The target is a MarR family transcriptional regulator from Actinomycetes.

Target sequence: MRIARLVRADSSAEIAPHLYSVLTQLEHQPRTATQLADRDRVSGPAMTRTINALQRLDYVSRSADPDDGRHVIVSLTPEGAKTLRRVKRNRDAWMASRLEKLSDQELTVLAEAARILHKIQEE

Starting nanobody, numbered sequentially along the chain: QVQLVESGGGLVQAGGSLRLSCAASGRTSGILQMGWFRQAPGKERDIVAAINWDTGRTYYADSVKGRFTISRDNAKNTVYLQMNSLKPEDTAVYYCNAIVWDEDTGDEYVSWGQGTQVTVSS

This is the structural model for those sequences.
């Protein structure tokens, strides 16, 4: 999708999209590695590699799940949470400046597209 | 699977020191992190310290900072907990754990040791 590609290229990234996706999933609650892999539709090994990269950056930590001590749970660190807030803020500011240049008609079309995309995600 | 064996627990007087060891055996190539937890009678099992196996980065609970030191020997797949300036409230069963990646299943899991008793008398 051209719009999605354009947004990714211009919001360029302080952090790779697959790392960012994991951080956003952890914003409000810890999750297991399996839950992260399922939501991102990647294999378990791929998600373990992503979590390892985030841990090396000190953005996430692993611990035993307090409800089932055999399972691993992943959480944001303070540095991960700070970084996520900063990246989101920078992306929102960039988007706001781009949206200022659109006509009222273009904004209406974009708002409808966003509504449809939310409906497809079934959230 | 990874198996963990703790040792070094015992009875010690307040102000004293103990060193706990936890040796990992089995499929140890997947170890990502090891740590120590403790459970006092009637309380939940709480984290004490952890160490990332790759980077050596450590974490400590506030109640033990400055008194306890976690360290590792990667060649022996062993983690240590040096406990100094022990207090009666440090009395607990101490458990070692490991967070392990299982290359056969592609999953991560936690392995726990059997626990070792630490008793700090006044």
């Amino acid at each position: 999708m051209r719009i999605a590609r354009l947004v990714r290229a211009d919001s360029s990234a302080e952090i790779a999209p697959h790392l960012y996706s994991v951080l956003t999933q952890l914003e409000h609650q810890p999750r297991t590695a399996t839950q992260l892999a399922d939501r991102d539709r990647v294999s378990g090994p791929a998600m373990t590699r992503t979590i390892n990269a985030l841990q090396r950056l000190d953005y996430v930590s692993r611990s035993a799940d307090p409800d089932d001590g055999r399972h691993v749970i992943v959480s944001l660190t303070p540095e991960g949470a700070k970084t996520l807030r900063r990246v989101k803020r920078n992306r929102d500011a960039w988007m706001a400046s781009r949206l200022e240049k659109l006509s009222d008609q273009e904004l209406t079309v974009l708002a409808e597209a966003a509504r449809i995309l939310h409906k497809i995600q079934e959230e | 699977q990874v198996q963990l064996v703790e040792s070094g627990g015992g009875l010690v007087q307040a102000g004293g020191s103990l060193r706990l060891s936890c040796a990992a055996s089995g499929r140890t190539s997947g170890i990502l992190q090891m740590g120590w937890f403790r459970q006092a009678p009637g309380k939940e099992r709480d984290i004490v310290a952890a160490i990332n196996w790759d980077t050596g980065r450590t974490y400590y609970a506030d109640s033990v900072k400055g008194r306890f030191t976690i360290s590792r020997d990667n060649a022996k797949n062993t983690v240590y907990l040096q406990m100094n300036s022990l207090k009666p409230e440090d009395t607990a069963v101490y458990y070692c754990n490991a967070i392990v990646w299982d290359e056969d299943t592609g999953d991560e899991y936690v392995s726990w040791g059997q626990g070792t008793q630490v008793t700090v008398s006044s």

All structures and binding outcomes described here are computed predictions rather than measurements.

## Candidate 1: Ile99Leu

Ile99, in the binder's CDR3, packs against the target's strand residues Arg62, Ser63 and Val72. Replacing it with leucine gives a candidate that underperforms the starting design in silico, so the latter remains the incumbent.

No reliable binding pose emerges. Leucine matches isoleucine in size and hydrophobicity but branches farther from the backbone, which suggests that side-chain shape matters here.

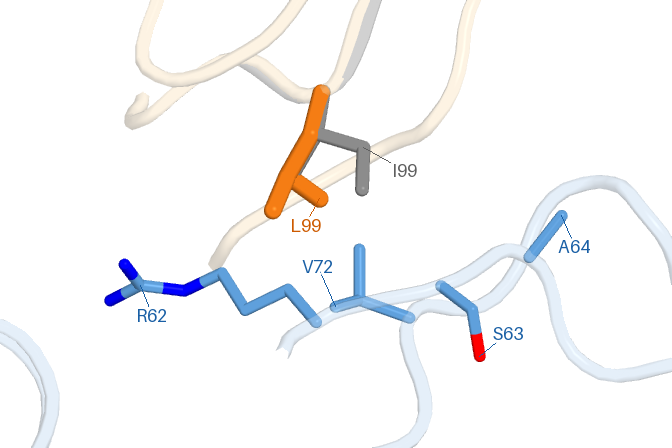
Ile99Leu overlaid on the earlier pose near target Arg62, Ser63, Ala64 and Val72, with the old side chain gray, the new one orange and target residues blue. In every panel, a dashed line is a polar contact in that particular model; the description keeps to bonds found in a majority of the models.

## Candidate 2: Glu108Val

The CDR3 residue Glu108 forms a salt bridge with target Arg62, hydrogen-bonds to Thr48 and packs against Arg62 and Val72. With valine in its place, the design underperforms in silico, and the mutation is dropped.

The binder cannot be placed with confidence. Valine is short and nonpolar, so it probably leaves the arginine without a charge partner.

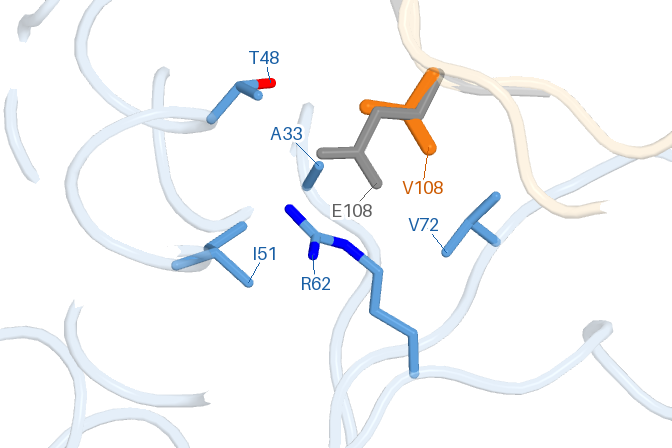
Glu108Val overlaid on the earlier pose, with target Ala33, Thr48, Ile51, Arg62 and Val72.

## Candidate 3: Thr55Val

In CDR2, Thr55 rests against Arg56 on a target helix. Thr55Val exchanges its hydroxyl for a methyl group. This candidate outperforms the starting design in silico and becomes the incumbent.

Val55 packs against the same arginine. Threonine made no hydrogen bond to the target, and a wholly nonpolar side chain of similar shape plausibly suits the hydrocarbon stem of Arg56 better.

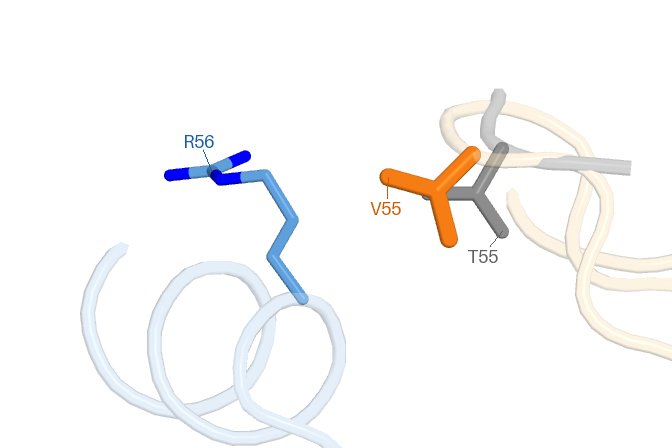
Thr55Val beside target Arg56.

## Candidate 4: Ile99Leu with Val55 present

Ile99Leu is now applied to the incumbent carrying Val55, where Ile99 still contacts target Arg62, Ser63 and Val72. In silico, the candidate underperforms by a wide margin and is discarded.

Again the predicted pose is uncertain. A loss in both backgrounds supports the inference that this strand surface prefers isoleucine's branching next to the backbone.

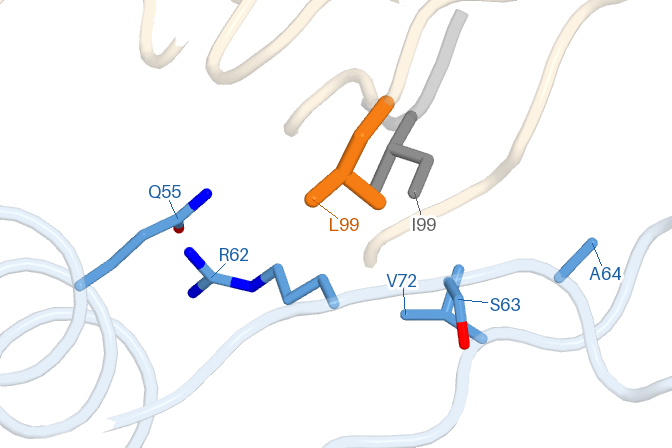
Ile99Leu with target Gln55, Arg62, Ser63, Ala64 and Val72.

## Candidate 5: Arg57Tyr

The incumbent's Arg57, in CDR2, packs against the target loop residue Asp58 and forms a salt bridge with it. Substituting tyrosine yields a design that underperforms in silico, and arginine stays.

Tyr57 only grazes Asp58. A neutral, rigid ring cannot offer the carboxylate a complementary charge, so the lost salt bridge is the likely cost.

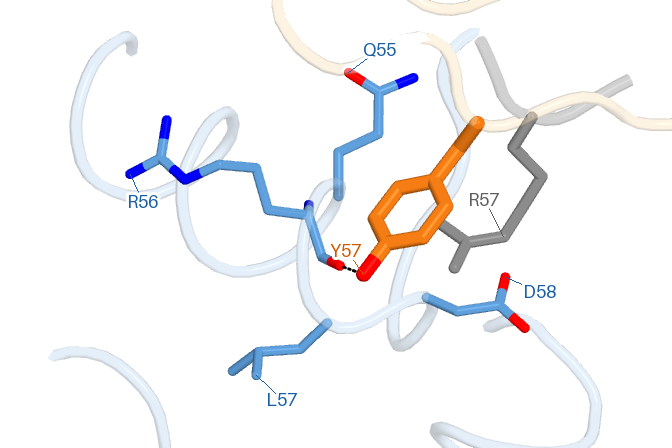
Arg57Tyr with target Gln55, Arg56, Leu57 and Asp58.

## Candidate 6: Leu32Phe

Leu32, in CDR1, makes only light contact with the target's Asn52 and Arg62 in the incumbent. Leu32Phe introduces a larger, aromatic side chain. The result underperforms heavily in silico and is not kept.

No dependable pose is found. The ring may be too bulky for this spot between helix and strand, although leucine's sparse contacts do not establish that.

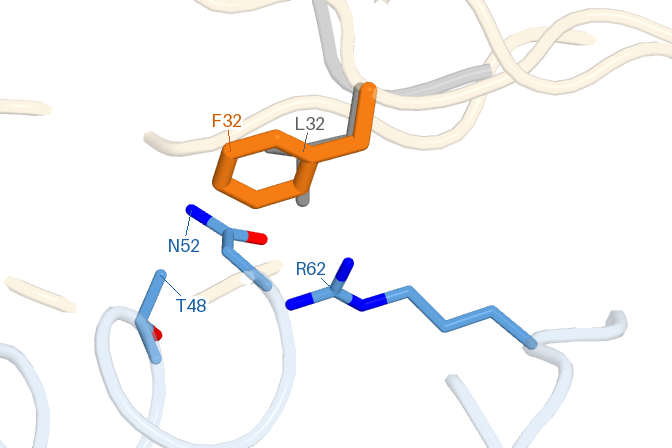
Leu32Phe with target Thr48, Asn52 and Arg62.

## Candidate 7: Glu108Leu

Leucine replaces Glu108, which pairs with target Arg62, hydrogen-bonds to Thr48 and lies against Val72. The candidate falls far short of the incumbent, underperforming in silico, and glutamate is retained.

Its placement on the target is unresolved. Leucine reaches farther than valine but is equally uncharged, so added hydrophobic bulk appears to be no substitute for the carboxylate.

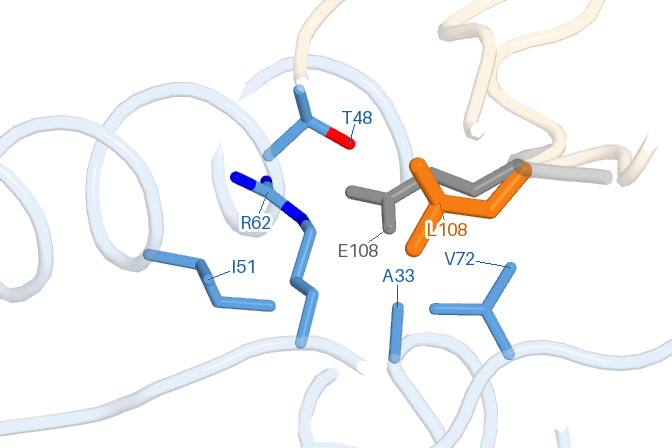
Glu108Leu overlaid on the earlier pose, with target Ala33, Thr48, Ile51, Arg62 and Val72.

## Candidate 8: Asp107Glu

Asp107, in CDR3, hydrogen-bonds to target Thr34. Asp107Glu keeps the negative charge and lengthens the side chain by a methylene group. It outperforms the incumbent in silico and is carried forward alongside Val55.

Glu107 has no persistent contact with the target, so the contacts do not explain the gain. The hydrogen bond to Thr34 seems dispensable.

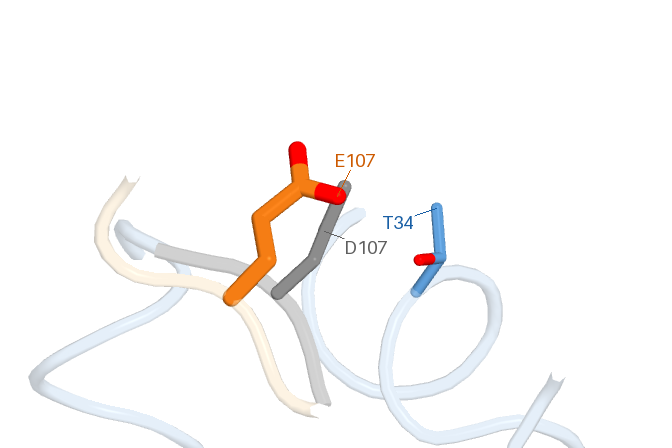
Asp107Glu near target Thr34.

## Candidate 9: Ile99Asp

Ile99Asp puts a short, acidic side chain where the binder's isoleucine meets target Arg62, Ser63 and Val72. This design underperforms severely in silico, leaving the incumbent unchanged.

The prediction settles on no convincing pose. Although Arg62 offers a nearby positive charge, aspartate probably sacrifices nonpolar packing and is costly to bury beside Val72.

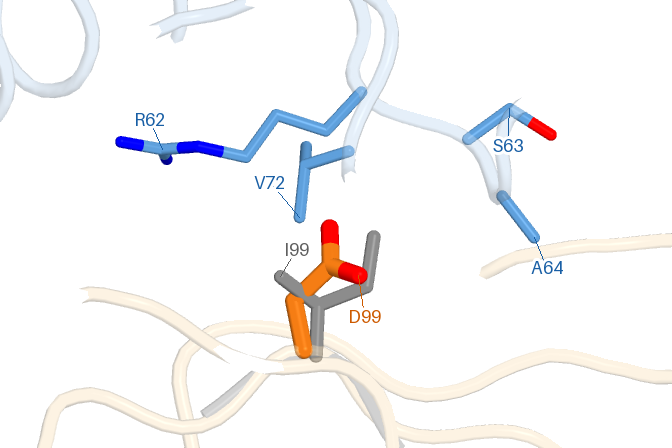
Ile99Asp overlaid on the earlier pose, with target Arg62, Ser63, Ala64 and Val72.

## Candidate 10: Glu108Asp

Glu108Asp shortens the binder side chain that engages target Thr48, Arg62 and Val72 while preserving its charge. The candidate underperforms in silico by a large margin and is set aside.

The binding pose is uncertain here too. Taken with the valine and leucine results, this suggests that the position needs both a negative charge and glutamate's reach to engage Arg62.

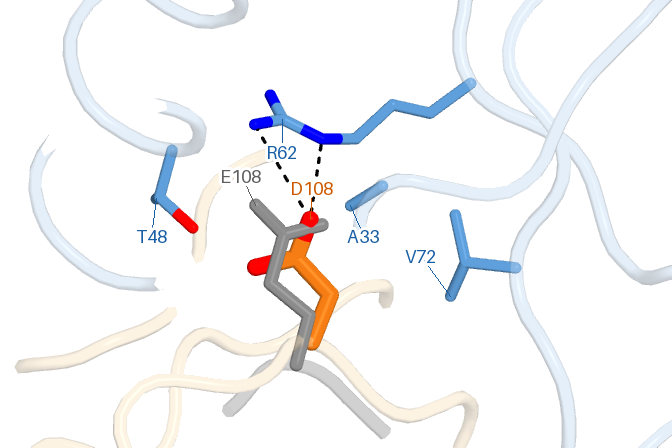
Glu108Asp with target Ala33, Thr48, Arg62 and Val72.

## Candidate 11: Leu32Lys

A long, positively charged lysine takes the place of Leu32, which brushes the target's Asn52 and Arg62. In silico, the design greatly underperforms the incumbent, so leucine remains.

Lys32 touches the same residues just as lightly, and contacts alone do not account for the loss. Repulsion between the lysine and Arg62 is a plausible cause.

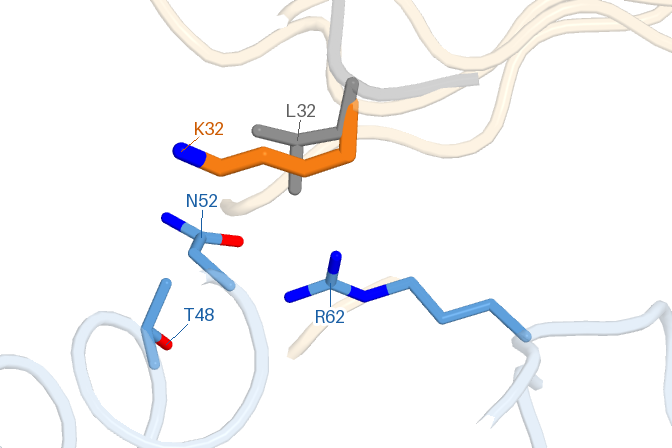
Leu32Lys with target Thr48, Asn52 and Arg62.

## Candidate 12: Trp101Val

Trp101, in CDR3, packs against Pro45 and Thr48 on a target helix. Trp101Val trades the large indole for a small, branched side chain. The candidate outperforms in silico and becomes the incumbent, retaining Val55 and Glu107.

Val101 merely skims Thr48, but contacts shift elsewhere. The binder's Leu32 now packs against target Arg62, and Glu108 against Ala33 and Arg62. Meanwhile, Glu108 loses its hydrogen bond to Thr48, Val110 its packing on target Val72, and framework Trp112 its packing on target Ala64. Removing the bulky ring may let the binder settle more closely around Arg62, though these mixed changes leave the cause uncertain.

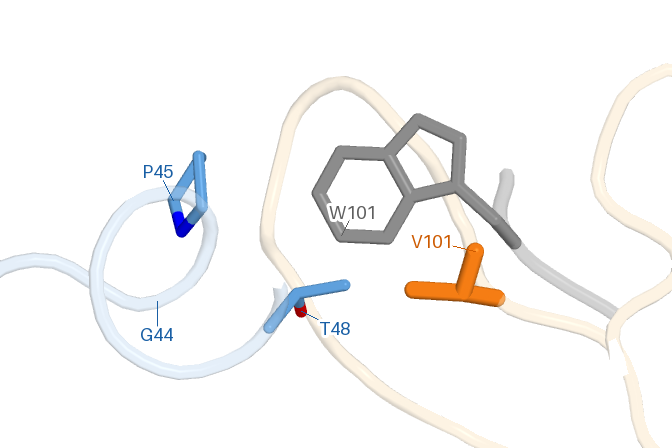
Trp101Val with target Gly44, Pro45 and Thr48.

## Candidate 13: Leu32Gln

With Val101 present, the binder's Leu32 packs against target Arg62. Changing it to the neutral, polar glutamine gives a design that performs comparably in silico, and the incumbent stands.

Gln32 lightly contacts the target's Asn52, Gln55 and Arg62. The binder's Val101 gains packing on target Thr48, while its Gln33 and Asn52 lose their hydrogen bonds to target Gln55. These changes may offset one another.

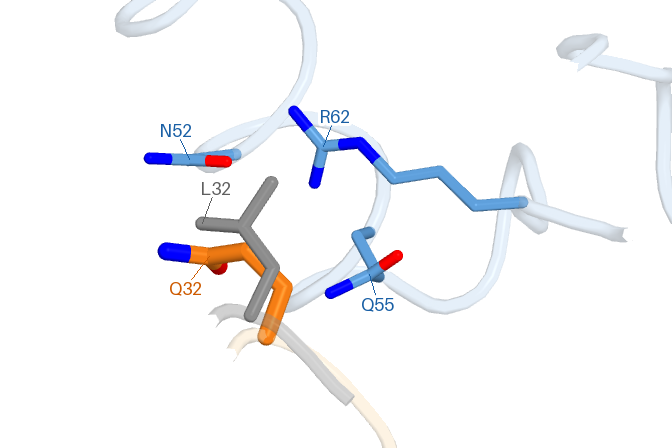
Leu32Gln with target Asn52, Gln55 and Arg62.

## Candidate 14: Leu32Thr

Leu32Thr replaces the same leucine against target Arg62 with a smaller, hydroxyl-bearing residue. The candidate is roughly level with the incumbent in silico and is not adopted.

Thr32 grazes target Gln55 and Arg62. Val101 again gains packing on Thr48, the hydrogen bonds from binder Gln33 and Asn52 to Gln55 again disappear, and Val110 stops packing against target Gly69. Position 32 appears to tolerate neutral residues of modest size. Phenylalanine and lysine, however, were tested with Trp101 present, so the comparison is indirect.

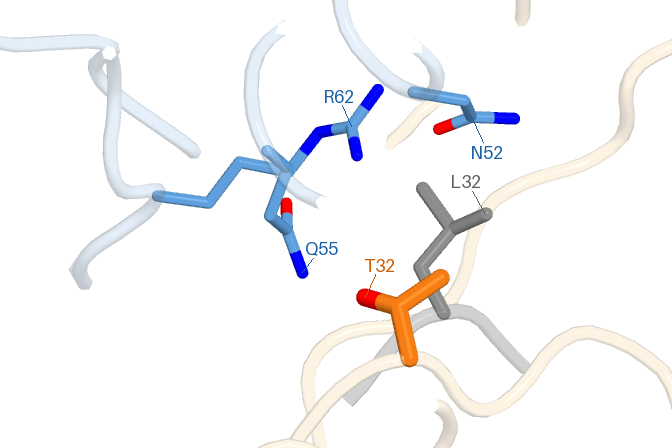
Leu32Thr with target Asn52, Gln55 and Arg62.

## Candidate 15: Val55Ile

The binder's Val55 packs against target Arg56, and Val55Ile extends it by one carbon. In silico, the candidate neither clearly outperforms nor underperforms the incumbent, so valine is kept.

Ile55 maintains the contact with Arg56. Either nonpolar, branched residue seems to serve, with no evident benefit from the extra bulk.

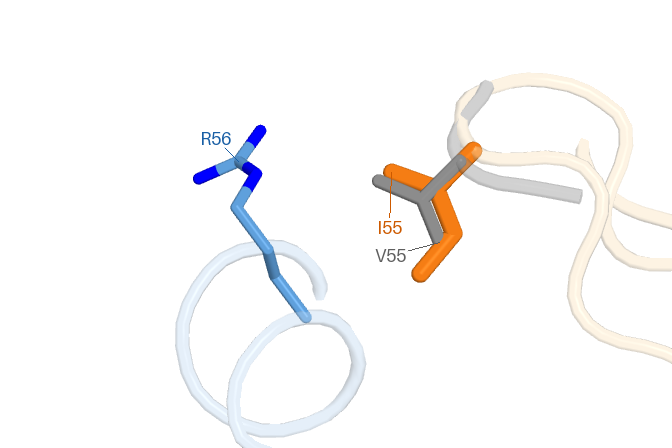
Val55Ile beside target Arg56.

## What the predictions favor

The best design is candidate 12, which combines Thr55Val, Asp107Glu and Trp101Val. It far outperforms the starting nanobody in silico, and its interface is predicted with moderate confidence.

Final sequence: QVQLVESGGGLVQAGGSLRLSCAASGRTSGILQMGWFRQAPGKERDIVAAINWDVGRTYYADSVKGRFTISRDNAKNTVYLQMNSLKPEDTAVYYCNAIVVDEDTGEEYVSWGQGTQVTVSS

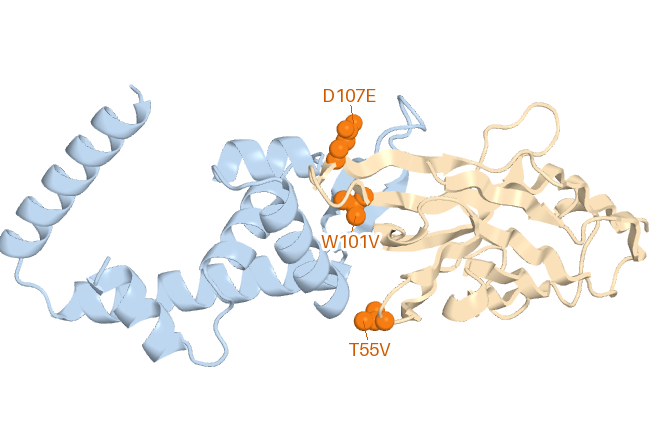
The final complex, with the target pale blue, the binder pale orange and the side chains that differ from the start shown as orange spheres.

The modelled interface centers on target Arg62 and the neighboring strand surface. Here the predictions favor isoleucine at binder position 99, packed against Arg62, Ser63 and Val72, and glutamate at 108, with the charge and length to pair with Arg62. In CDR2, they favor valine or isoleucine at 55 against target Arg56, and arginine at 57 beside Asp58. In CDR3, valine is preferred to tryptophan at 101 and glutamate to aspartate at 107, although neither makes substantial contact. Position 32 accepts leucine, glutamine or threonine.

Other contacts come from binder positions that were never varied. Gln33 and Asn52 hydrogen-bond to target Gln55, Gln33 also bonds to the Arg62 backbone, and Asp54 forms a salt bridge with Arg56. Val110 packs against target Ala64, Gly69 and Arg70 and shares a backbone hydrogen bond with Arg70, while Trp112 bonds to the Gly69 backbone.

The predictions argue against phenylalanine or lysine at 32, tyrosine at 57, leucine or aspartate at 99, and a shortened or nonpolar side chain at 108. At 99 and 108, even the closest chemical relatives weaken predicted binding.